# Fitting an antibody to the EIIB domain of a glucose transporter

The surface covered by this antibody is largely polar: neighbouring helices, their adjoining loops and a short stretch of strand, with acidic and amide side chains exposed. It belongs to the PTS EIIB type-1 domain of the glucose-specific EIIBCA component of *Corynebacterium glutamicum*.

Target sequence: MASKLTTTSQHILENLGGPDNITSMTHCATRLRFQVKDQSIVDQQEIDSDPSVLGVVPQGSTGMQVVMGGSVANYYQEILKLDGMKHFA

Starting antibody Fv: VH: EVQLLESGGGLVQPGGSLRLSCAASGFTFSKYRMSWVRQAPGKGLEWVSSINHGGGSTYYADSVKGRFTISRDNSKNTLYLQMNSLRAEDTAVYYCARNGGGSDGGPSPFAVWGQGTTVTVSS VL: QAVLTQPASLSASPGASASLTCTLRSGINVGDYYIYWYQQKPGSPPQYLLRYRSDSKKQQGSGVPSRFSGSKDASANAGILLISGLQSEDEADYYCMIRDYGVRVFGGGTKLTVL

In silico complex, binder last:
């Protein structure tokens, strides 16, 4: 069984519409900060259903923030390891 | 008006196959996760399978893994369930359900249901 | 052991309140999940009522009267559907559901009788 870190990271990426929908990814102290090609295919409620996710906040027409709290850097690094995501490093 | 209409149910022998369809209308089908939920006669609800908006991710109950395949054709606004190696315990009404919480602010999970199609597995 | 356990039946009088429980198995914590509630009347598909994770993360289904509300009993590891001011049309089967990384699980359902 994959770790919680890996499982949550995969779940977030899938429900953002997959790596092909991501145009940039950064983080602050508590939030993953994404820009996406098509905001309308992001399944915000599925992301919000994850116990590790504290909130999901759209920003403008292409931004999507996922609030992770103090562990955000761990999730950022784990998402970078996923297929299609390494080039954002 | 949002509608889901299931078809393809019927009587089939154990070990047989059926393909269920669910025609969707009244909403942007390609933006929603879709599910199949079944209910055996006189029994409770059992989630069977779900598929994401684009078809890239699929999920199955343990009871159907390896035997059932969910798919969708977004150009035809249609959800499918291919059921192989059918067993007596697969006998149920099969509902098509739209998951709520799509990116356009749709209602809650399983807020939209079809009328169901009946599958009977009996020799 | 079933993931979600609901009592098979419950009776209450018109005008009273009914408290329907949905108990999660050991090994998972009710605090981690939205609890989704559905009503089903004979011959009809289920209808969504509401979801509850916390007071700040909850949602009432469209057209669902405010006398339906969700809560949790953490000590019992259970979600709760409260129906106040019971009416005869509230007689139905009630199901809880949780989501876990794309998987959904329903409880066995509770038949509510309004006497």
């Amino acid at each position: 069984m994959a770790s919680k870190l890996t499982t949550t990271s995969q779940h977030i990426l899938e429900n953002l519409g997959g790596p092909d929908n991501i145009t940039s990814m950064t983080h602050c102290a508590t939030r993953l900060r994404f820009q996406v090609k098509d905001q309308s295919i992001v399944d915000q409620q599925e992301i919000d259903s994850d116990p590790s996710v504290l909130g999901v906040v759209p920003q403008g027409s292409t931004g999507m923030q996922v609030v992770m709290g103090g562990s955000v850097a761990n999730y950022y690094q784990e998402i970078l390891k996923l297929d299609g995501m390494k080039h954002f490093a | 008006e949002v509608q889901l209409l299931e078809s393809g149910g019927g009587l089939v022998q154990p070990g047989g196959s059926l393909r269920l369809s669910c025609a969707a209308s009244g909403f942007t089908f390609s933006k929603y996760r879709m599910s199949w939920v079944r209910q055996a006669p006189g029994k409770g609800l059992e989630w069977v399978s779900s598929i994401n908006h684009g078809g890239g991710s699929t999920y199955y109950a343990d009871s159907v893994k390896g035997r059932f395949t969910i798919s969708r054709d977004n150009s035809k606004n249609t959800l499918y369930l291919q059921m192989n190696s059918l067993r007596a315990e697969d006998t149920a009404v099969y509902y098509c359900a739209r998951n709520g919480g799509g990116s356009d602010g749709g209602p809650s999970p399983f807020a939209v249901w079809g009328q169901g199609t009946t599958v009977t597995v009996s020799s | 052991q079933a993931v979600l356990t609901q009592p098979a039946s419950l009776s209450a009088s018109p005008g009273a309140s009914a408290s329907l429980t949905c108990t999660l198995r050991s090994g998972i914590n009710v605090g981690d999940y939205y609890i989704y509630w559905y009503q089903q009347k004979p011959g009809s598909p289920p209808q969504y009522l509401l979801r509850y994770r916390s007071d700040s993360k909850k949602q009432q289904g469209s057209g669902v009267p405010s006398r339906f509300s969700g809560s949790k009993d953490a000590s019992a590891n259970a979600g709760i559907l409260l129906i106040s001011g019971l009416q005869s049309e509230d007689e139905a089967d009630y199901y809880c559901m949780i989501r876990d990384y794309g998987v959904r699980v329903f409880g066995g359902g509770t038949k509510l009788t309004v006497l």

Residues are numbered sequentially along each chain, not by an antibody convention. Every structure and binding effect here comes from computation, not experiment. Each variant is compared with the parent sequence, the best design so far, and its substitutions carry forward only where stated.

## The third loops of both chains

The first variant combines heavy-chain Gly100Ser and Pro109Ile with light-chain Arg99Lys, and gives a predicted gain. Neither heavy-chain position previously holds a steady contact. Now the serine hydrogen-bonds to target Asp43 and rests against Gln45, while the isoleucine backbone hydrogen-bonds to that same glutamine. Replacing proline frees a backbone NH, which may help. The light-chain lysine preserves the arginine's salt bridge to target Glu46 and adds a hydrogen bond to Ser49. Credit cannot be divided among the substitutions, and all three enter the parent sequence.

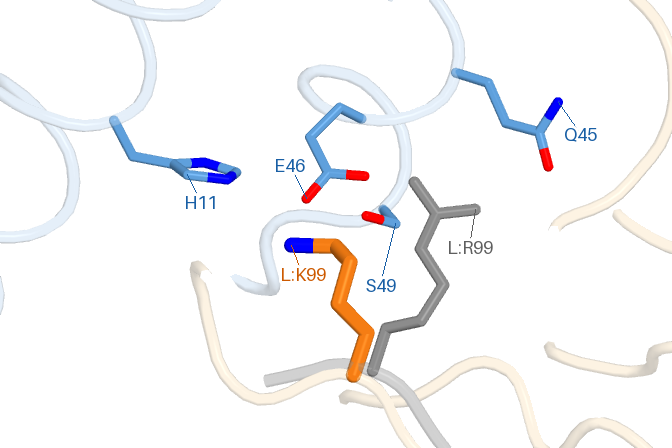
Light-chain Arg99Lys, with the old side chain in gray, the new one in orange, and target His11, Gln45, Glu46 and Ser49 in blue. The close-ups each come from a single predicted structure, whose polar contacts are dashed; a bond that most other predictions lack is treated as absent in the text.

Heavy-chain Ser103Gly ranks slightly higher. In the parent, the serine only grazes target Ser40 and Gln44, whereas the glycine hydrogen-bonds to both through its backbone. The loop may settle closer to the target here. The glycine is kept.

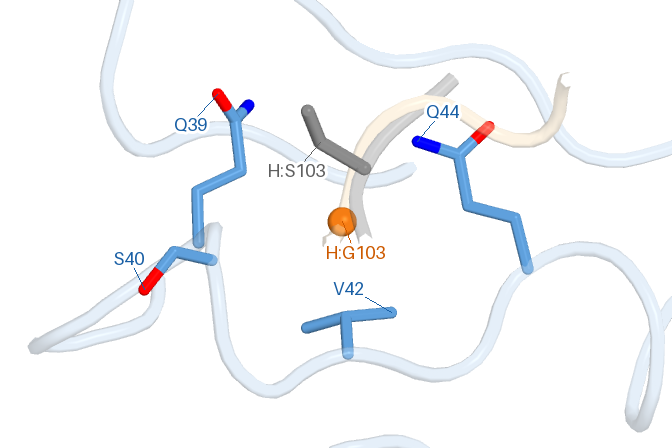
Heavy-chain Ser103Gly beside target Gln39, Ser40, Val42 and Gln44.

At the same position, heavy-chain Gly103Leu is predicted to be harmless, but brings no gain. Leucine trades the glycine's hydrogen bonds for packing against target Gln39, Val42, Pro58 and Met64. Heavy-chain Gly102 picks up backbone hydrogen bonds, while heavy-chain Arg33 loses its salt bridge to target Asp43. These changes appear to balance, and glycine stays.

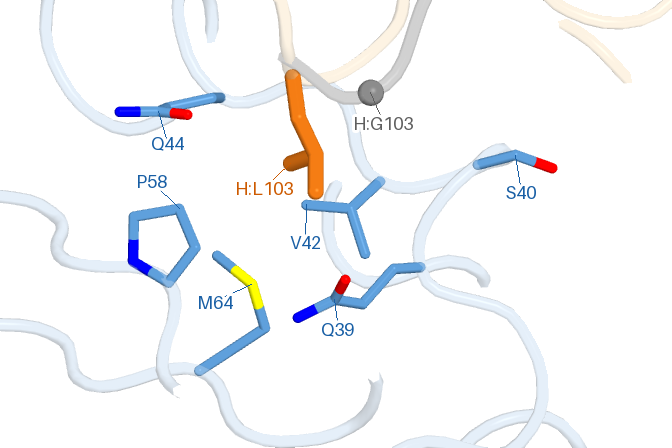
Heavy-chain Gly103Leu among target Gln39, Ser40, Val42, Gln44, Pro58 and Met64.

## Light-chain CDR2 and its surroundings

Light-chain Arg53Asn produces a large predicted loss. The arginine hydrogen-bonds to the target backbone at Asp48 and Pro51; with asparagine, the complex cannot be modelled reliably. Asparagine also donates hydrogen bonds, but is probably too short to reach these carbonyls.

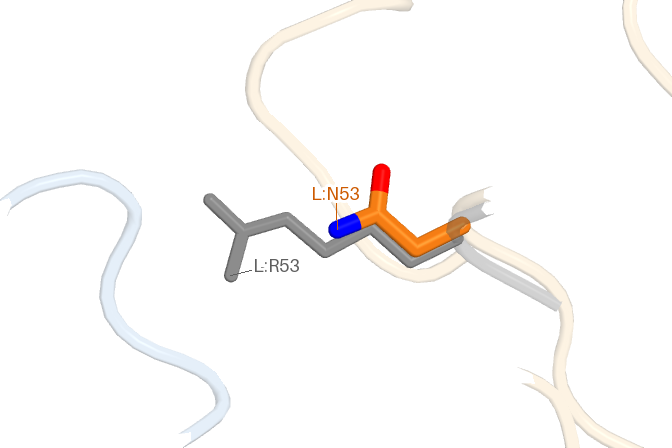
Light-chain Arg53Asn, with the parent binder overlaid on the variant's pose.

In the adjoining framework, light-chain Arg51Leu ranks far lower. Arginine lies against target Gln45 and hydrogen-bonds to it, while leucine scarcely reaches it. A shorter, nonpolar side chain cannot satisfy the glutamine's amide, which may explain the loss.

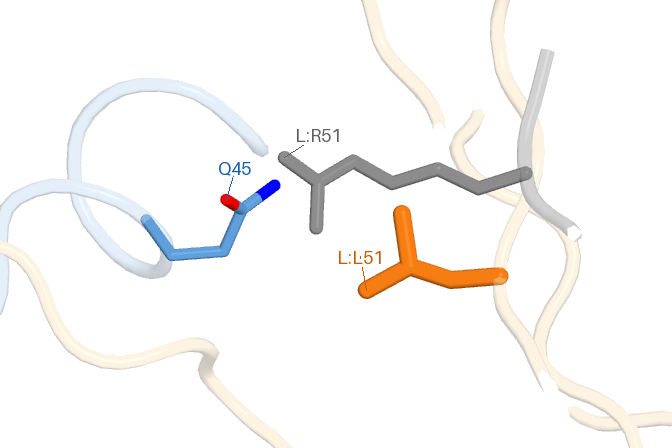
Light-chain Arg51Leu near target Gln45.

Together, light-chain Tyr36Asn, Arg51His and Arg104His are predicted to be very harmful. In the parent, the first two positions hydrogen-bond to target Gln45 and the third forms a salt bridge with Glu46. The variant has no dependable placement on the target. Shortening all three side chains plausibly withdraws support from this helix, although their separate effects are unknown.

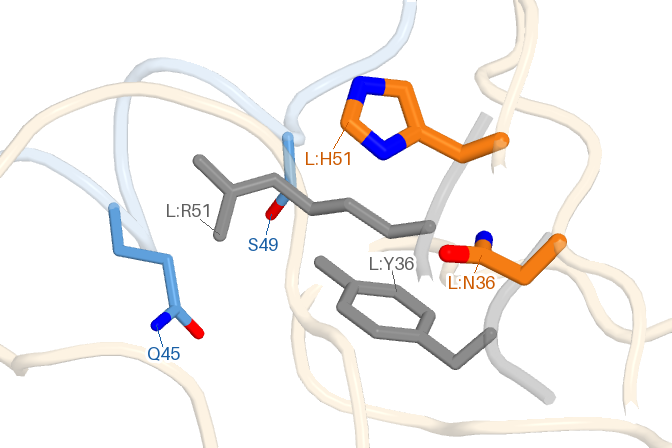
Light-chain Tyr36Asn and Arg51His with target Gln45 and Ser49.

## The rim of the interface

Heavy-chain Lys31Arg and Gly105Leu, combined with light-chain Arg104Lys, rank slightly lower. The new arginine adds a hydrogen bond to target Ser40, the leucine lies against target Gln44 and Asp48, and the lysine retains the salt bridge to target Glu46. However, heavy-chain Arg33 loses its salt bridge to target Asp43. Added contacts need not improve a design, and no single cause stands out.

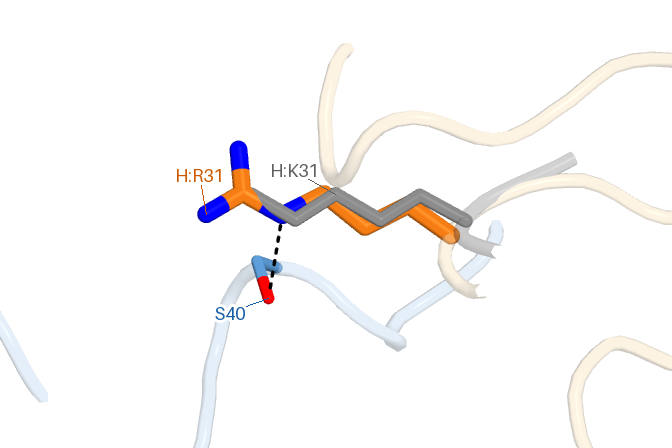
Heavy-chain Lys31Arg beside target Ser40.

Light-chain Tyr101Lys leaves the ranking about the same. Both side chains lie along target Thr7 and His11, but lysine exchanges the tyrosine's hydrogen bond to target Thr8 for a salt bridge with Asp50. Its hydrocarbon stem seems to stand in for the ring, making an even trade. The parent keeps tyrosine.

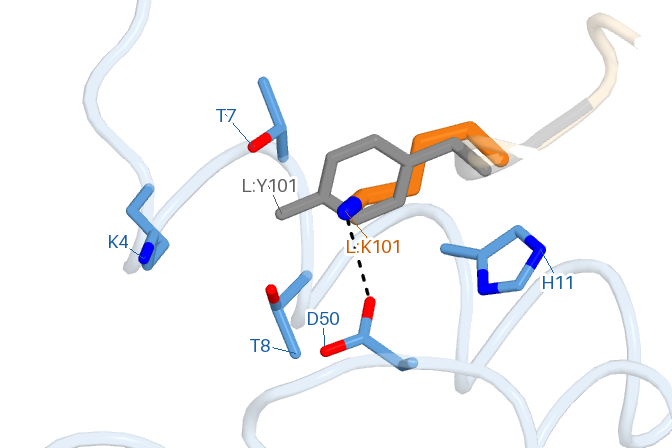
Light-chain Tyr101Lys with target Lys4, Thr7, Thr8, His11 and Asp50.

## Along the acidic stretch

Combining heavy-chain Asn99Arg and Ser100Phe with light-chain Lys57Val brings a large predicted loss, and no trustworthy model of the complex. In the parent, the asparagine only brushes target Glu46, the serine hydrogen-bonds to target Asp43, and the lysine pairs with target Asp48 and bonds to the Leu54 backbone. Phenylalanine and valine side chains cannot replace those polar interactions, and the bulkier heavy-chain residues may also crowd the site.

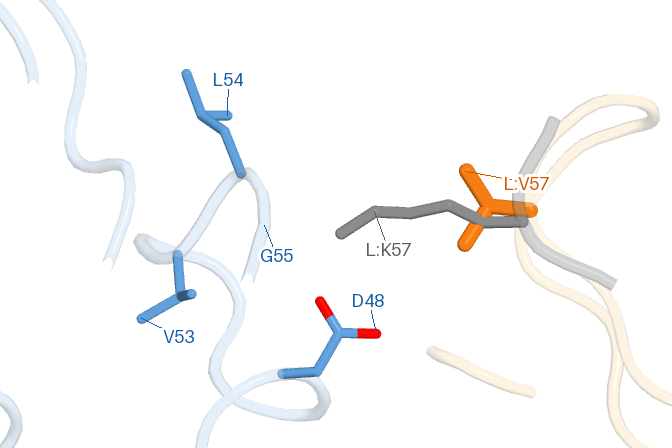
Light-chain Lys57Val near target Asp48, Val53, Leu54 and Gly55.

The variant with light-chain Tyr34His, Lys99Arg and Tyr101Asp ranks far lower. Histidine keeps the hydrogen bond to target Asp48 but loses the packing on Asp48 and Ser49. Aspartate hydrogen-bonds to target Thr7 but gives up the ring's contacts with Thr7, Thr8 and His11. The arginine does gain contacts, including a salt bridge to target Asp50. Lost aromatic packing, or a new negative charge near an acidic surface, may outweigh them.

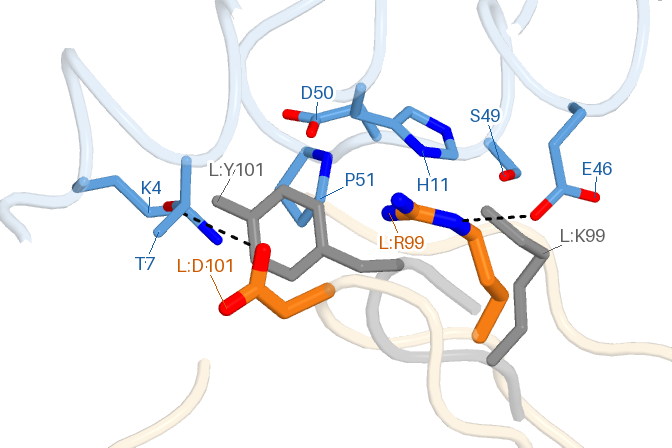
Light-chain Lys99Arg and Tyr101Asp with target residues including Thr7, His11, Glu46, Ser49 and Asp50.

For heavy-chain His53Tyr and Gly103Ser with light-chain Tyr34Phe, the predicted loss is large. The parent's histidine rests on target Ile41, its glycine bonds to target Ser40 and Gln44, and its tyrosine bonds to target Asp48. Phenylalanine lacks the hydroxyl for that last bond, but the variant's pose is too uncertain to show which substitution matters.

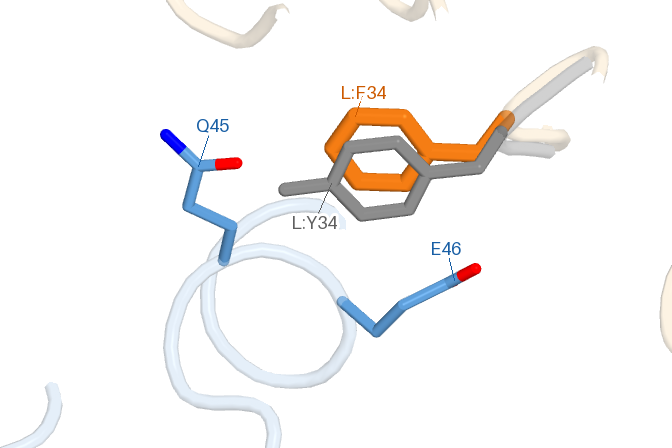
Light-chain Tyr34Phe with target Gln45 and Glu46, the parent binder overlaid on the variant's pose.

Heavy-chain Ser100Thr is predicted to be harmful. Threonine retains the serine's contacts with target Asp43 and Gln45 and adds a hydrogen bond to Glu46. Meanwhile, heavy-chain Arg33 loses its salt bridges to both of those acidic residues. The extra methyl group may disturb a charged network worth more than the new bond.

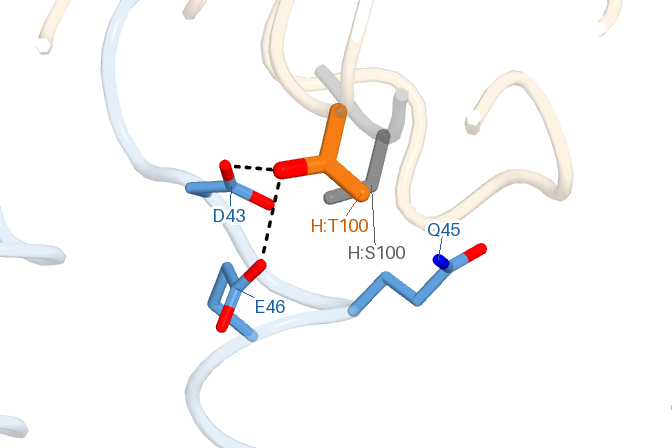
Heavy-chain Ser100Thr beside target Asp43, Gln45 and Glu46.

## The edge of light-chain CDR1

Light-chain Asp32Ala ranks about level with the parent sequence and is not adopted. Aspartate leans on target Pro51, which alanine hardly touches, so this contact seems to contribute little.

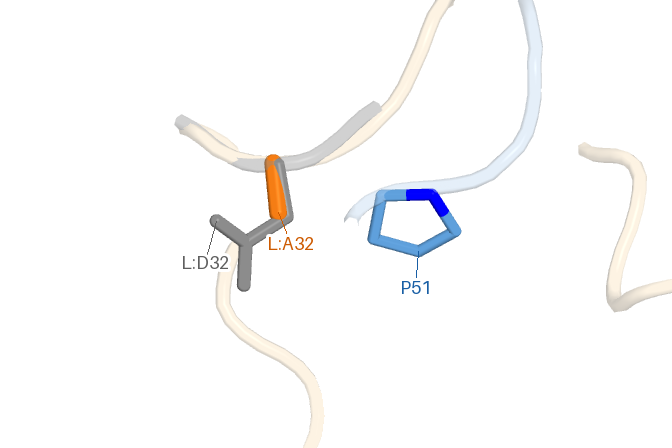
Light-chain Asp32Ala next to target Pro51.

One position along, light-chain Tyr33Trp is predicted to be very harmful. The tyrosine has no stable target contact, whereas tryptophan meets target Met1. Across the interface, heavy-chain Arg33 and Ser57 lose contacts with target Glu14. The larger ring may shift the whole binder, since the local contact alone does not explain the loss.

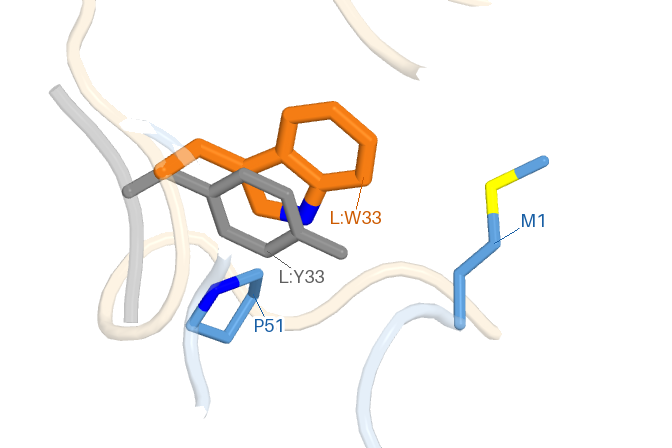
Light-chain Tyr33Trp with target Met1 and Pro51.

## The heavy-chain loops and light-chain CDR3

Heavy-chain Lys31Gln and Gly105Gln, together with light-chain Arg104Asn, rank higher. Heavy-chain Gln31 keeps the lysine's packing on target Ser40 and adds a hydrogen bond. Where glycine only skims target Gln44, heavy-chain Gln105 packs against it and hydrogen-bonds to the target backbone at Val56. Light-chain Asn104 makes no steady contact, giving up the salt bridge to target Glu46, which heavy-chain Arg33 and light-chain Lys99 still engage.

The earlier variant at these positions ranks slightly lower, so neutral amides may suit them better as a set, though no one substitution is isolated. All three are kept.

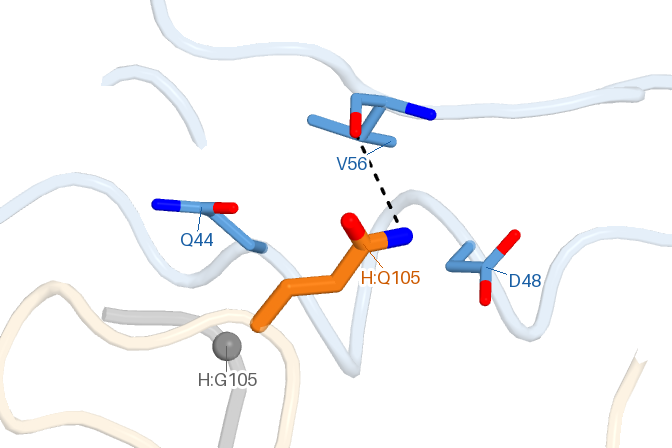
Heavy-chain Gly105Gln with target Gln44, Asp48 and Val56.

## The whole interface

This last variant is the best overall. It carries heavy-chain Lys31Gln, Gly100Ser, Ser103Gly, Gly105Gln and Pro109Ile, with light-chain Arg99Lys and Arg104Asn. It ranks far above the starting design, and its interface is predicted with confidence.

Final antibody Fv: VH: EVQLLESGGGLVQPGGSLRLSCAASGFTFSQYRMSWVRQAPGKGLEWVSSINHGGGSTYYADSVKGRFTISRDNSKNTLYLQMNSLRAEDTAVYYCARNSGGGDQGPSIFAVWGQGTTVTVSS VL: QAVLTQPASLSASPGASASLTCTLRSGINVGDYYIYWYQQKPGSPPQYLLRYRSDSKKQQGSGVPSRFSGSKDASANAGILLISGLQSEDEADYYCMIKDYGVNVFGGGTKLTVL

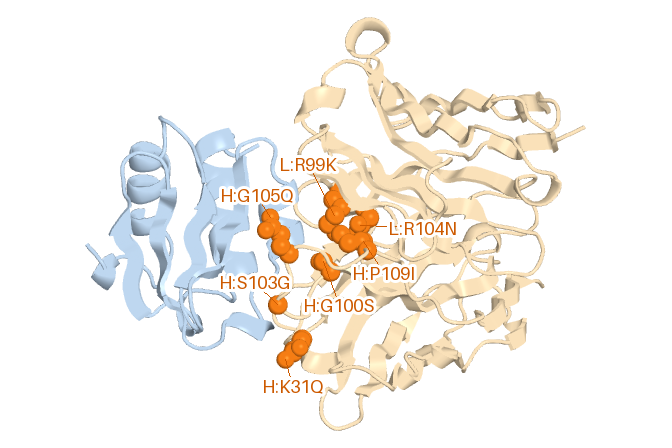
The final complex, with the target in pale blue, the binder in pale orange and side chains that differ from the start as orange spheres.

The predictions favor a binder that meets the target's stretch from Asp43 to Pro51 with well-placed positive charges and hydrogen-bond donors. Heavy-chain Arg33 and light-chain Lys57 and Lys99 supply the salt bridges, while light-chain Tyr34 and Tyr36 bond to target Asp48 and Gln45. Arginine is favored at light-chain positions 53 and 51, although the latter shows no steady contact in the final model. Heavy-chain position 100 prefers a small serine, and glutamines at heavy-chain 31 and 105 are favored in combination with light-chain Asn104.

There is predicted latitude for glycine or leucine at heavy-chain 103, tyrosine or lysine at light-chain 101, and aspartate or alanine at light-chain 32. The changes to avoid are shortening the light-chain arginines at 51 and 53, and adding bulk at heavy-chain 100 or light-chain 33, where new contacts come at the expense of established ones.